Point mutations in a nanobody against an archaeal rhodanese-like domain-containing protein

The target was a rhodanese-like domain-containing protein from Archaea, and the binder was a nanobody; residues are numbered sequentially along each chain.

Target sequence: MTSFPIITAEELRGRLYSRQNILILDTNEKEYYDNGHIPGAKHLPYQGMVMELRKMNIPKNMEVITYCKNSMCTACHIAAEKLKILGYTNIKILVEGTDGWAKAGFRLEK

Starting nanobody sequence: DVQLQASGGGSVQAGGSLRLSCVASQNISRFILMGWYRQVPGSQRERVALILPSGTVYAGSVEGRFTISRDNAKNSIYLQMNNLKPEDSAVYYCRADDENSYWGQGTQVTVSS

Co-folded model of the target and the binder:
């Protein structure tokens, strides 16, 4: 059984331009998020994210994309597991993280 | 206190196989993520394979050749490494995550051409 579907930086950028209704979760530590994150991403590390997601009242069928710094980190994978346990049905991971987003030439937001 | 003990490394000719084991001091059902990383001197540790409740993740360079598995009864995860290549030579580390991350001691894998 494979894990969650992967989305590329190019595909995610396309989602942003097409105004698709998506939730992008930056699972990095706050310092990393403040230094640069994908446009429109919300800071939501997997520690404590259950409480925060309940406050946000997000539809369970919304496309949710998790990411962290690069392909070495695990936070986005753990966040995706927690989202699945909470009943989210459309979860994808940007495995290349903020490092891959920047390498593709796309701007980070502060 | 969580301790992870990796073993099963060794020397093998290219094309050969090895099976790595990682035994945890605690019940591994507590960990949401376990996996294998590897490191060559002078480089950063790289992710080889992860095992999570929803499935497995592999580095592209090992997909189809390596298989991660877990055995809760033995508190262990394994890495079956087939069709080994010289570029697979590294120290292999096991990892486990709950709210914290835990690392094992490394086990050396050396693949000669």
């Amino acid at each position: 059984m494979t894990s969650f579907p992967i989305i590329t930086a190019e595909e995610l950028r396309g989602r942003l331009y097409s105004r698709q209704n998506i939730l992008i979760l930056d699972t990095n530590e706050k310092e990393y998020y403040d230094n640069g994150h994908i446009p429109g991403a919300k800071h939501l590390p997997y520690q404590g994210m259950v409480m925060e997601l309940r406050k946000m009242n997000i539809p369970k069928n919304m496309e949710v994309i998790t990411y962290c710094k690069n392909s070495m980190c695990t936070a986005c994978h753990i966040a995706a597991e927690k989202l699945k346990i909470l009943g989210y049905t459309n979860i994808k991971i940007l495995v290349e993280g903020t490092d891959g987003w920047a390498k593709a030439g796309f701007r980070l937001e502060k | 206190d969580v301790q992870l003990q990796a073993s099963g490394g060794g020397s093998v000719q290219a094309g050969g196989s090895l099976r790595l084991s990682c035994v945890a001091s605690q019940n591994i059902s507590r960990f949401i993520l376990m996996g294998w990383y590897r490191q060559v001197p002078g480089s950063q540790r790289e992710r080889v394979a992860l095992i999570l409740p929803s499935g497995t993740v592999y580095a592209g360079s090992v997909e189809g050749r390596f298989t991660i598995s877990r055995d809760n009864a033995k508190n262990s995860i394994y890495l079956q490494m087939n069709n080994l290549k010289p570029e697979d030579s590294a120290v292999y580390y096991c990892r486990a995550d709950d709210e914290n991350s835990y690392w094992g001691q490394g086990t050396q894998v050396t693949v000669s051409s």

Every structure and every binding effect described here was computed, and none was measured.

The first design carried the mutation Val57→Asp in CDR2 of the nanobody. Val57 had packed against the target's His77, a nonpolar side chain resting on an aromatic ring. The change was computed to be strongly unfavorable, and the starting nanobody remained the working design. Asp57 could not be placed with confidence against the target, so the model offered no contacts from which to read a cause.

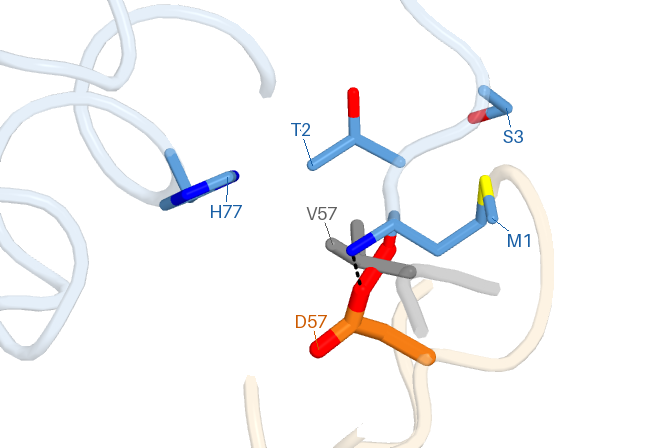
Close-up of Val57→Asp near target residues Met1, Thr2, Ser3 and His77, with the old side chain in gray, the new one in orange and the target in blue. Throughout, dashed lines are the polar contacts of just the one model drawn; some don't hold up in repeat predictions, and the text doesn't count them.

The next design tested Leu33→Met in CDR1. Leu33 had packed on the target's Thr74 and Ile78, which lie on a helix. The modelled interface deteriorated greatly, and Leu33 was kept. The position of Met33 against the target was itself uncertain. Both side chains are nonpolar, so polarity does not account for the result; the longer, more flexible methionine may have fitted less well here.

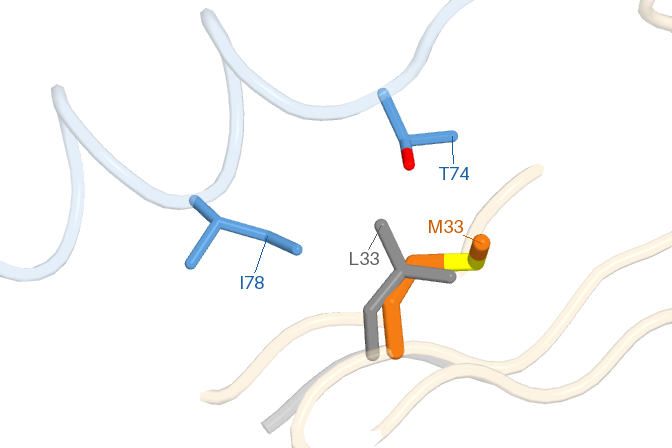
Close-up of Leu33→Met beside target residues Thr74 and Ile78.

Arg95→Leu followed, in CDR3. Arg95 had both packed on the target's Thr74 and hydrogen-bonded to it. The design came out far behind in the prediction, and the arginine stayed. No reliable placement was obtained for Leu95. A likely reason is that leucine, having no polar group in its side chain, could not replace the hydrogen bond to the threonine.

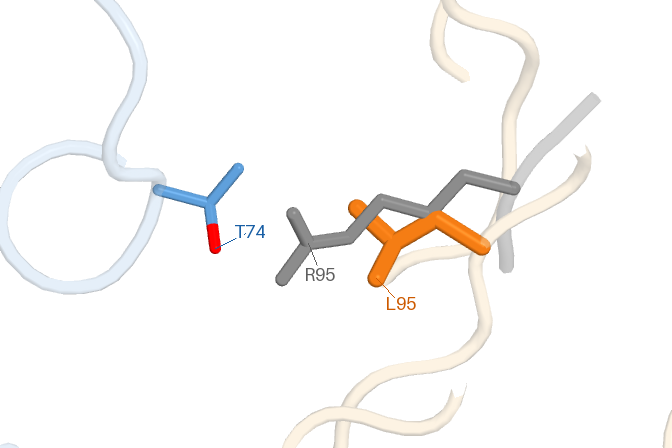
Close-up of Arg95→Leu beside target residue Thr74.

Gly55→Ser came next, in CDR2. Gly55, with no side chain beyond a hydrogen, had made only slight contact with the target's Met1, Thr2 and Ser3. The predicted effect was positive, and Ser55 was carried forward into the working design. Ser55 packed on the target's Thr2 and Phe4 and hydrogen-bonded to Glu81 through both its side chain and its backbone. Nearby, the binder's Ile51 now packed on the target's Met1, and the backbones of Ser54 and the target's Thr2 were hydrogen-bonded. The small polar side chain probably helped by giving Glu81 a partner that glycine could not.

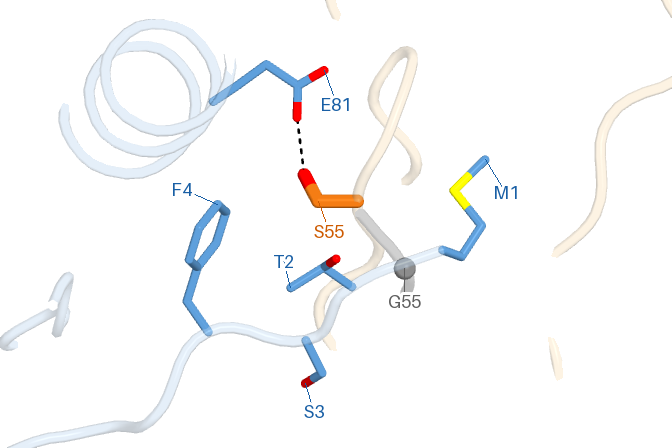
Close-up of Gly55→Ser near target residues Met1, Thr2, Ser3, Phe4 and Glu81.

With Ser55 in place, the mutation Pro53→Gly was made in the same loop. Pro53 had packed on the target's Glu81. The calculation strongly disfavored the change, so Pro53 was retained. Gly53 had no confidently modelled contacts. Glycine removes the packing surface and also makes a loop more flexible, and either effect could have contributed.

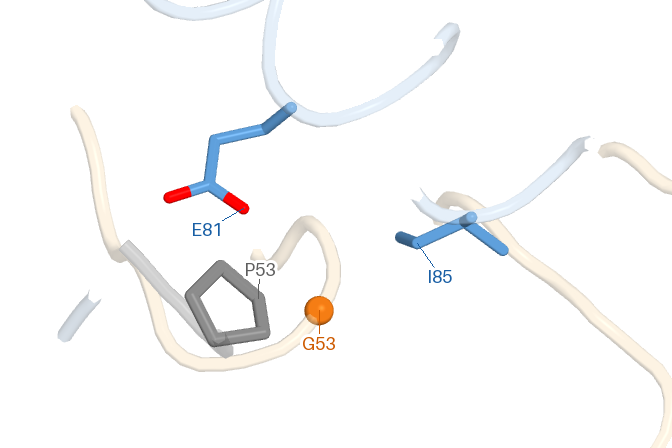
Close-up of Pro53→Gly near target residues Glu81 and Ile85.

Val57→Thr returned to CDR2, where Val57 still packed on the target's His77. This design was predicted to be about level with the working design, which was left unchanged. Thr57 kept the packing on His77 and added a hydrogen bond to it. Elsewhere, however, the binder's Tyr37 lost its hydrogen bond to the backbone of the target's Met72, and the backbone of Ser54 lost one to Lys84. The gains and losses may have roughly cancelled.

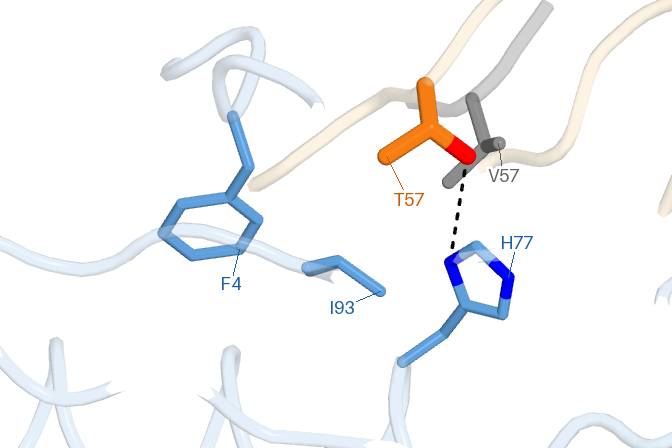
Close-up of Val57→Thr near target residues Phe4, His77 and Ile93.

In Leu50→Gln, a nonpolar CDR2 side chain that had packed on the target's His77 was exchanged for a polar one. The predicted effect was strongly negative, and Leu50 was kept. Gln50 hydrogen-bonded to His77 but no longer packed on it. The binder's Arg47 gained contacts with the same histidine, while Ser54 lost backbone hydrogen bonds to the target's Thr2 and Lys84. The new polar contact apparently did not make up for the lost nonpolar surface.

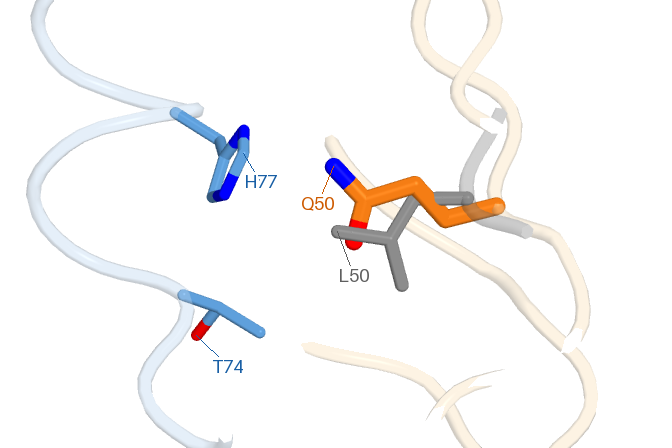
Close-up of Leu50→Gln beside target residues Thr74 and His77.

Leu52→Ile was a subtler exchange in CDR2, between two nonpolar side chains of equal size but different branching. Leu52 had packed on the target's Ile78 and Glu81. The design came out far behind in the prediction, and the leucine remained. Ile52 still touched Glu81 but packed on His77 instead of Ile78, and the backbone hydrogen bond between Ser54 and the target's Thr2 disappeared. Side-chain shape seems to have mattered, though these shifts only partly explain so large a drop.

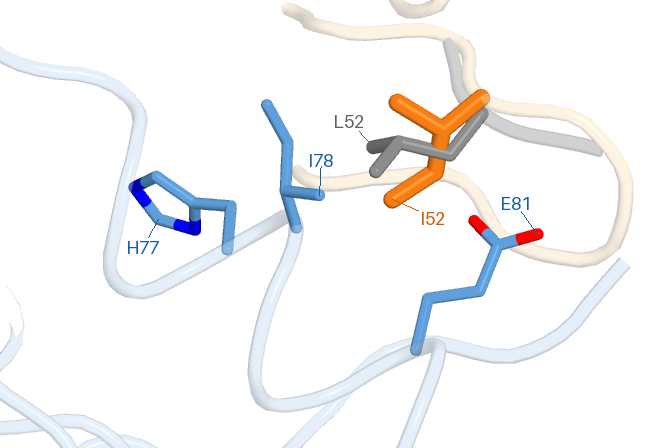
Close-up of Leu52→Ile near target residues His77, Ile78 and Glu81.

Asp98→Trp placed a large aromatic residue in CDR3, where Asp98 had only grazed the target's Tyr46. The mutation was computed to be highly unfavorable, and Asp98 was kept. The backbone of residue 98 gained a hydrogen bond to Tyr46, but the tryptophan side chain itself packed on nothing in the target. Its bulk and nonpolar surface therefore probably brought a cost without a matching contact.

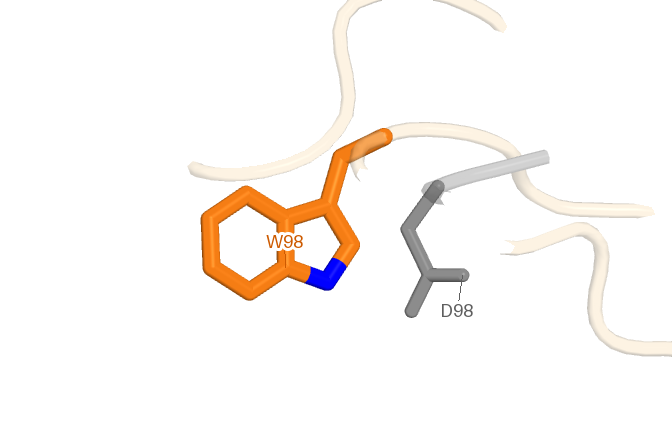
Close-up of Asp98→Trp, where no target residue is close enough to be drawn.

Leu52→Lys was tried at the CDR2 position that packed on the target's Ile78 and Glu81. The modelled interface deteriorated severely, and Leu52 again stayed. Lys52 had no confident placement. Although a positive charge might have been expected to suit Glu81, lysine is a poor substitute for leucine against the nonpolar Ile78, which may have weighed more.

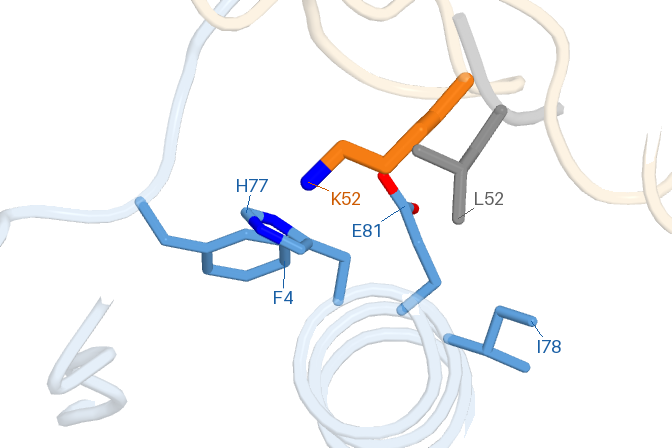
Close-up of Leu52→Lys near target residues Phe4, His77, Ile78 and Glu81.

A second mutation at the CDR3 arginine was Arg95→Asn. In the working design, the side chain of Arg95 hydrogen-bonded to the backbone of the target's Met72. The calculation strongly disfavored the asparagine, and Arg95 was retained. The nanobody settled in a different pose, with Asn95 hydrogen-bonded to the target's Gln47. Asparagine is polar but shorter and uncharged, so it probably could not serve in arginine's place.

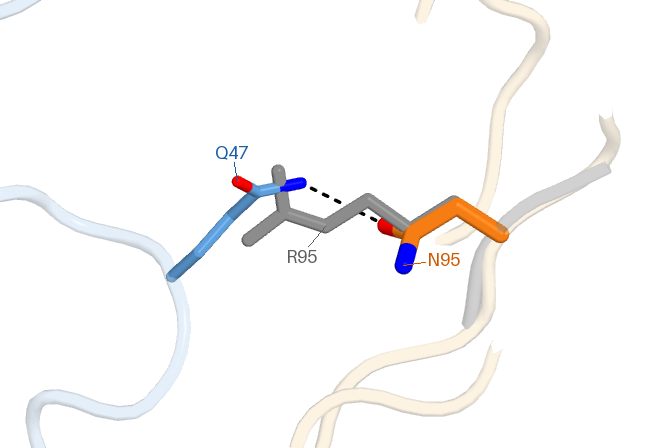
Close-up of Arg95→Asn near target residue Gln47, with the old binder laid onto the new pose.

Val57→Asp was then made again, this time beside Ser55 rather than Gly55. Val57 packed on the target's His77, as before. The design came out ahead in the prediction, and Asp57 joined Ser55 in the working design. Asp57 also packed on His77, so the listed contact was unchanged. A negative charge close to a histidine, which can carry a positive one, may have helped. Why the same mutation fared so differently beside Gly55 is not evident from the contacts.

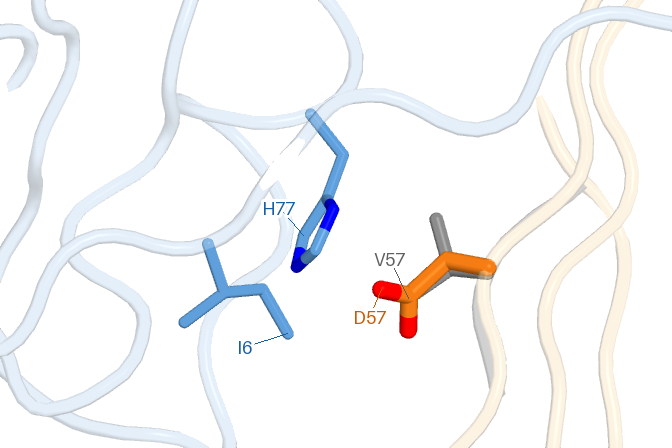
Close-up of Val57→Asp near target residues Ile6 and His77.

Ser55→Ala removed the hydroxyl group from the CDR2 serine, which had packed on the target's Phe4 and hydrogen-bonded to Glu81. The predicted effect was plainly negative, and Ser55 was kept. Ala55 still packed on Phe4 but made no hydrogen bond to Glu81. Asp57 gained a hydrogen bond to the target's His77, which evidently did not compensate. The result agrees with a useful polar contact between Ser55 and Glu81.

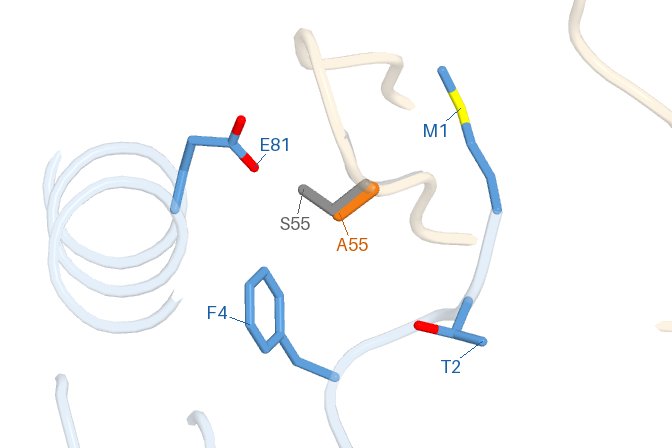
Close-up of Ser55→Ala near target residues Met1, Thr2, Phe4 and Glu81.

Ser55→Tyr kept a hydroxyl group at the same position but added a large aromatic ring. The modelled interface deteriorated greatly, and the serine stayed once more. Tyr55 packed on the target's Thr2, Ser3, Phe4 and His77 and hydrogen-bonded to His77, yet the hydrogen bonds to Glu81 were gone. More contact was thus not better here; the ring was probably too large to preserve the serine's arrangement.

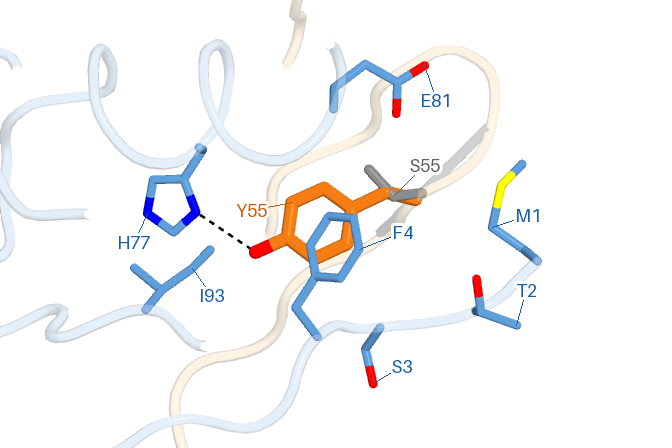
Close-up of Ser55→Tyr near target residues Met1, Thr2, Ser3, Phe4, His77, Glu81 and Ile93.

Ile32→Met moved to CDR1, where Ile32 had packed on the target's Ile78. The mutation was computed to be favorable, and Met32 was carried forward with Ser55 and Asp57. Met32 kept the contact with Ile78 and also packed on Tyr46. The longer nonpolar side chain probably helped by covering both residues.

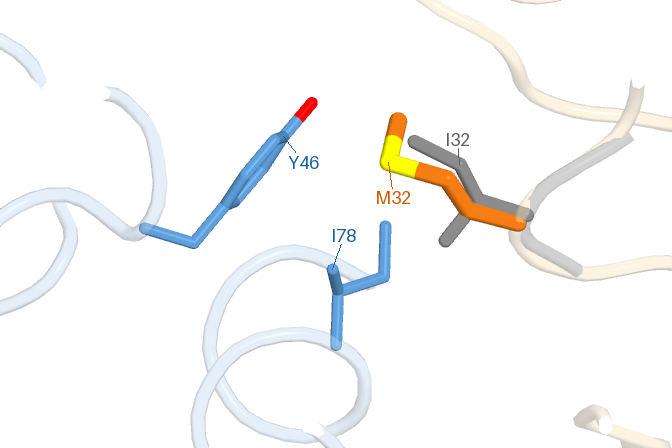
Close-up of Ile32→Met beside target residues Tyr46 and Ile78.

Thr56→Leu changed a CDR2 residue that packed on the target's Met1 and shared a backbone hydrogen bond with Thr2. The prediction showed essentially no change, and Thr56 was kept. Leu56 preserved both contacts, and its backbone added a hydrogen bond to the target's Ser3. Because much of this residue's contact ran through the backbone, the identity of its side chain may have mattered little.

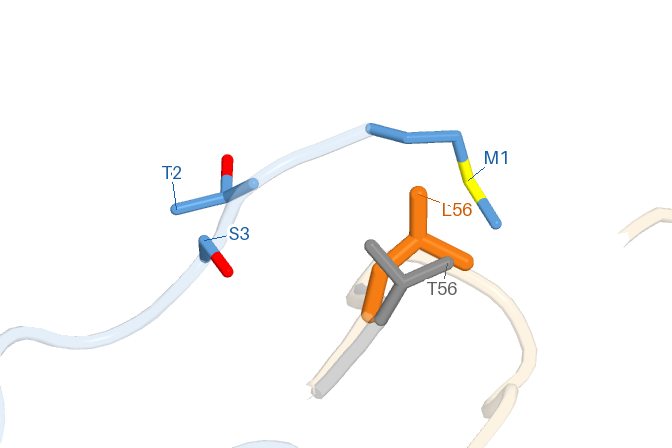
Close-up of Thr56→Leu near target residues Met1, Thr2 and Ser3.

The last design, Asp57→Ile, replaced the charged CDR2 side chain that packed on the target's His77 with a nonpolar one. It was strongly disfavored by the calculation, and Asp57 remained. Ile57 still packed on His77, but the binder's Arg95 lost its hydrogen bond to Thr74. Loss of the negative charge near the histidine is one plausible cause, though the contacts do not settle the matter.

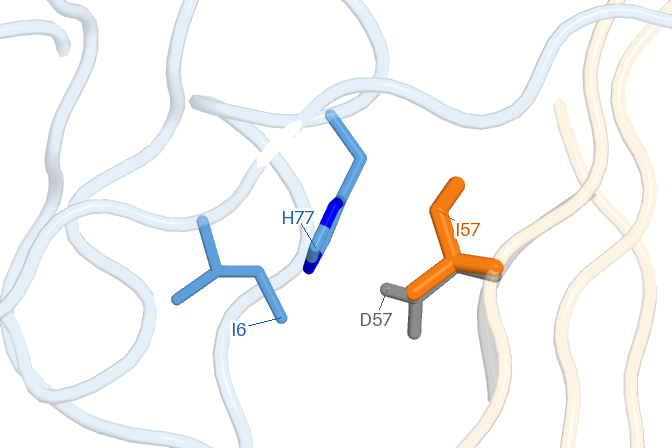
Close-up of Asp57→Ile near target residues Ile6 and His77.

The overall best was therefore the nanobody carrying Gly55→Ser + Val57→Asp + Ile32→Met, which was predicted to bind far better than the starting one.

Final nanobody sequence: DVQLQASGGGSVQAGGSLRLSCVASQNISRFMLMGWYRQVPGSQRERVALILPSSTDYAGSVEGRFTISRDNAKNSIYLQMNNLKPEDSAVYYCRADDENSYWGQGTQVTVSS

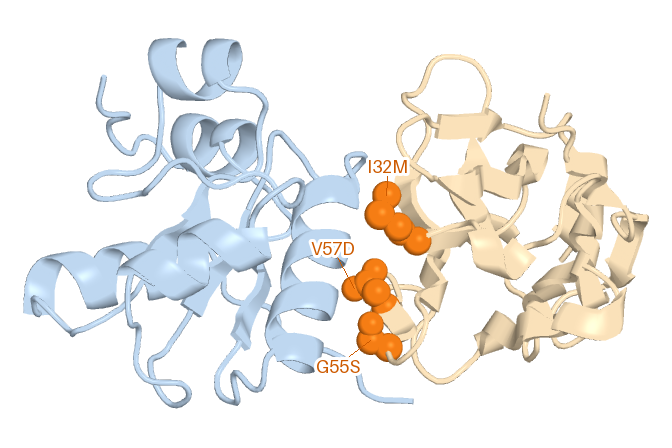
The whole final complex, with the target in pale blue, the binder in pale orange and the side chains that differ from the start shown as orange spheres.

Taken together, the predictions favor a binder that sets nonpolar side chains against the target's helix around Thr74, His77 and Ile78. Leucine was favored at positions 33, 50 and 52: methionine at 33, glutamine at 50, and either isoleucine or lysine at 52 all fell far behind. At position 32, by contrast, methionine was preferred to isoleucine, with predicted packing on both Tyr46 and Ile78. Position 55 calls for a small side chain that can hydrogen-bond to Glu81; glycine and alanine lacked that bond, and tyrosine lost it despite its wider contacts. Position 95 favors arginine, which reached Thr74 and the backbone of Met72, over leucine or asparagine. Proline is preferred to glycine at position 53.

Position 57, facing His77, depends on its surroundings. Aspartate was favored there only once Ser55 was present; threonine was about equal to valine, and isoleucine was much worse than aspartate. Position 56 appears tolerant, since threonine and leucine scarcely differed. The predictions advise against polar or charged replacements for the central leucines, against bulk at position 55, and against a large aromatic residue at position 98, where it found nothing to pack on.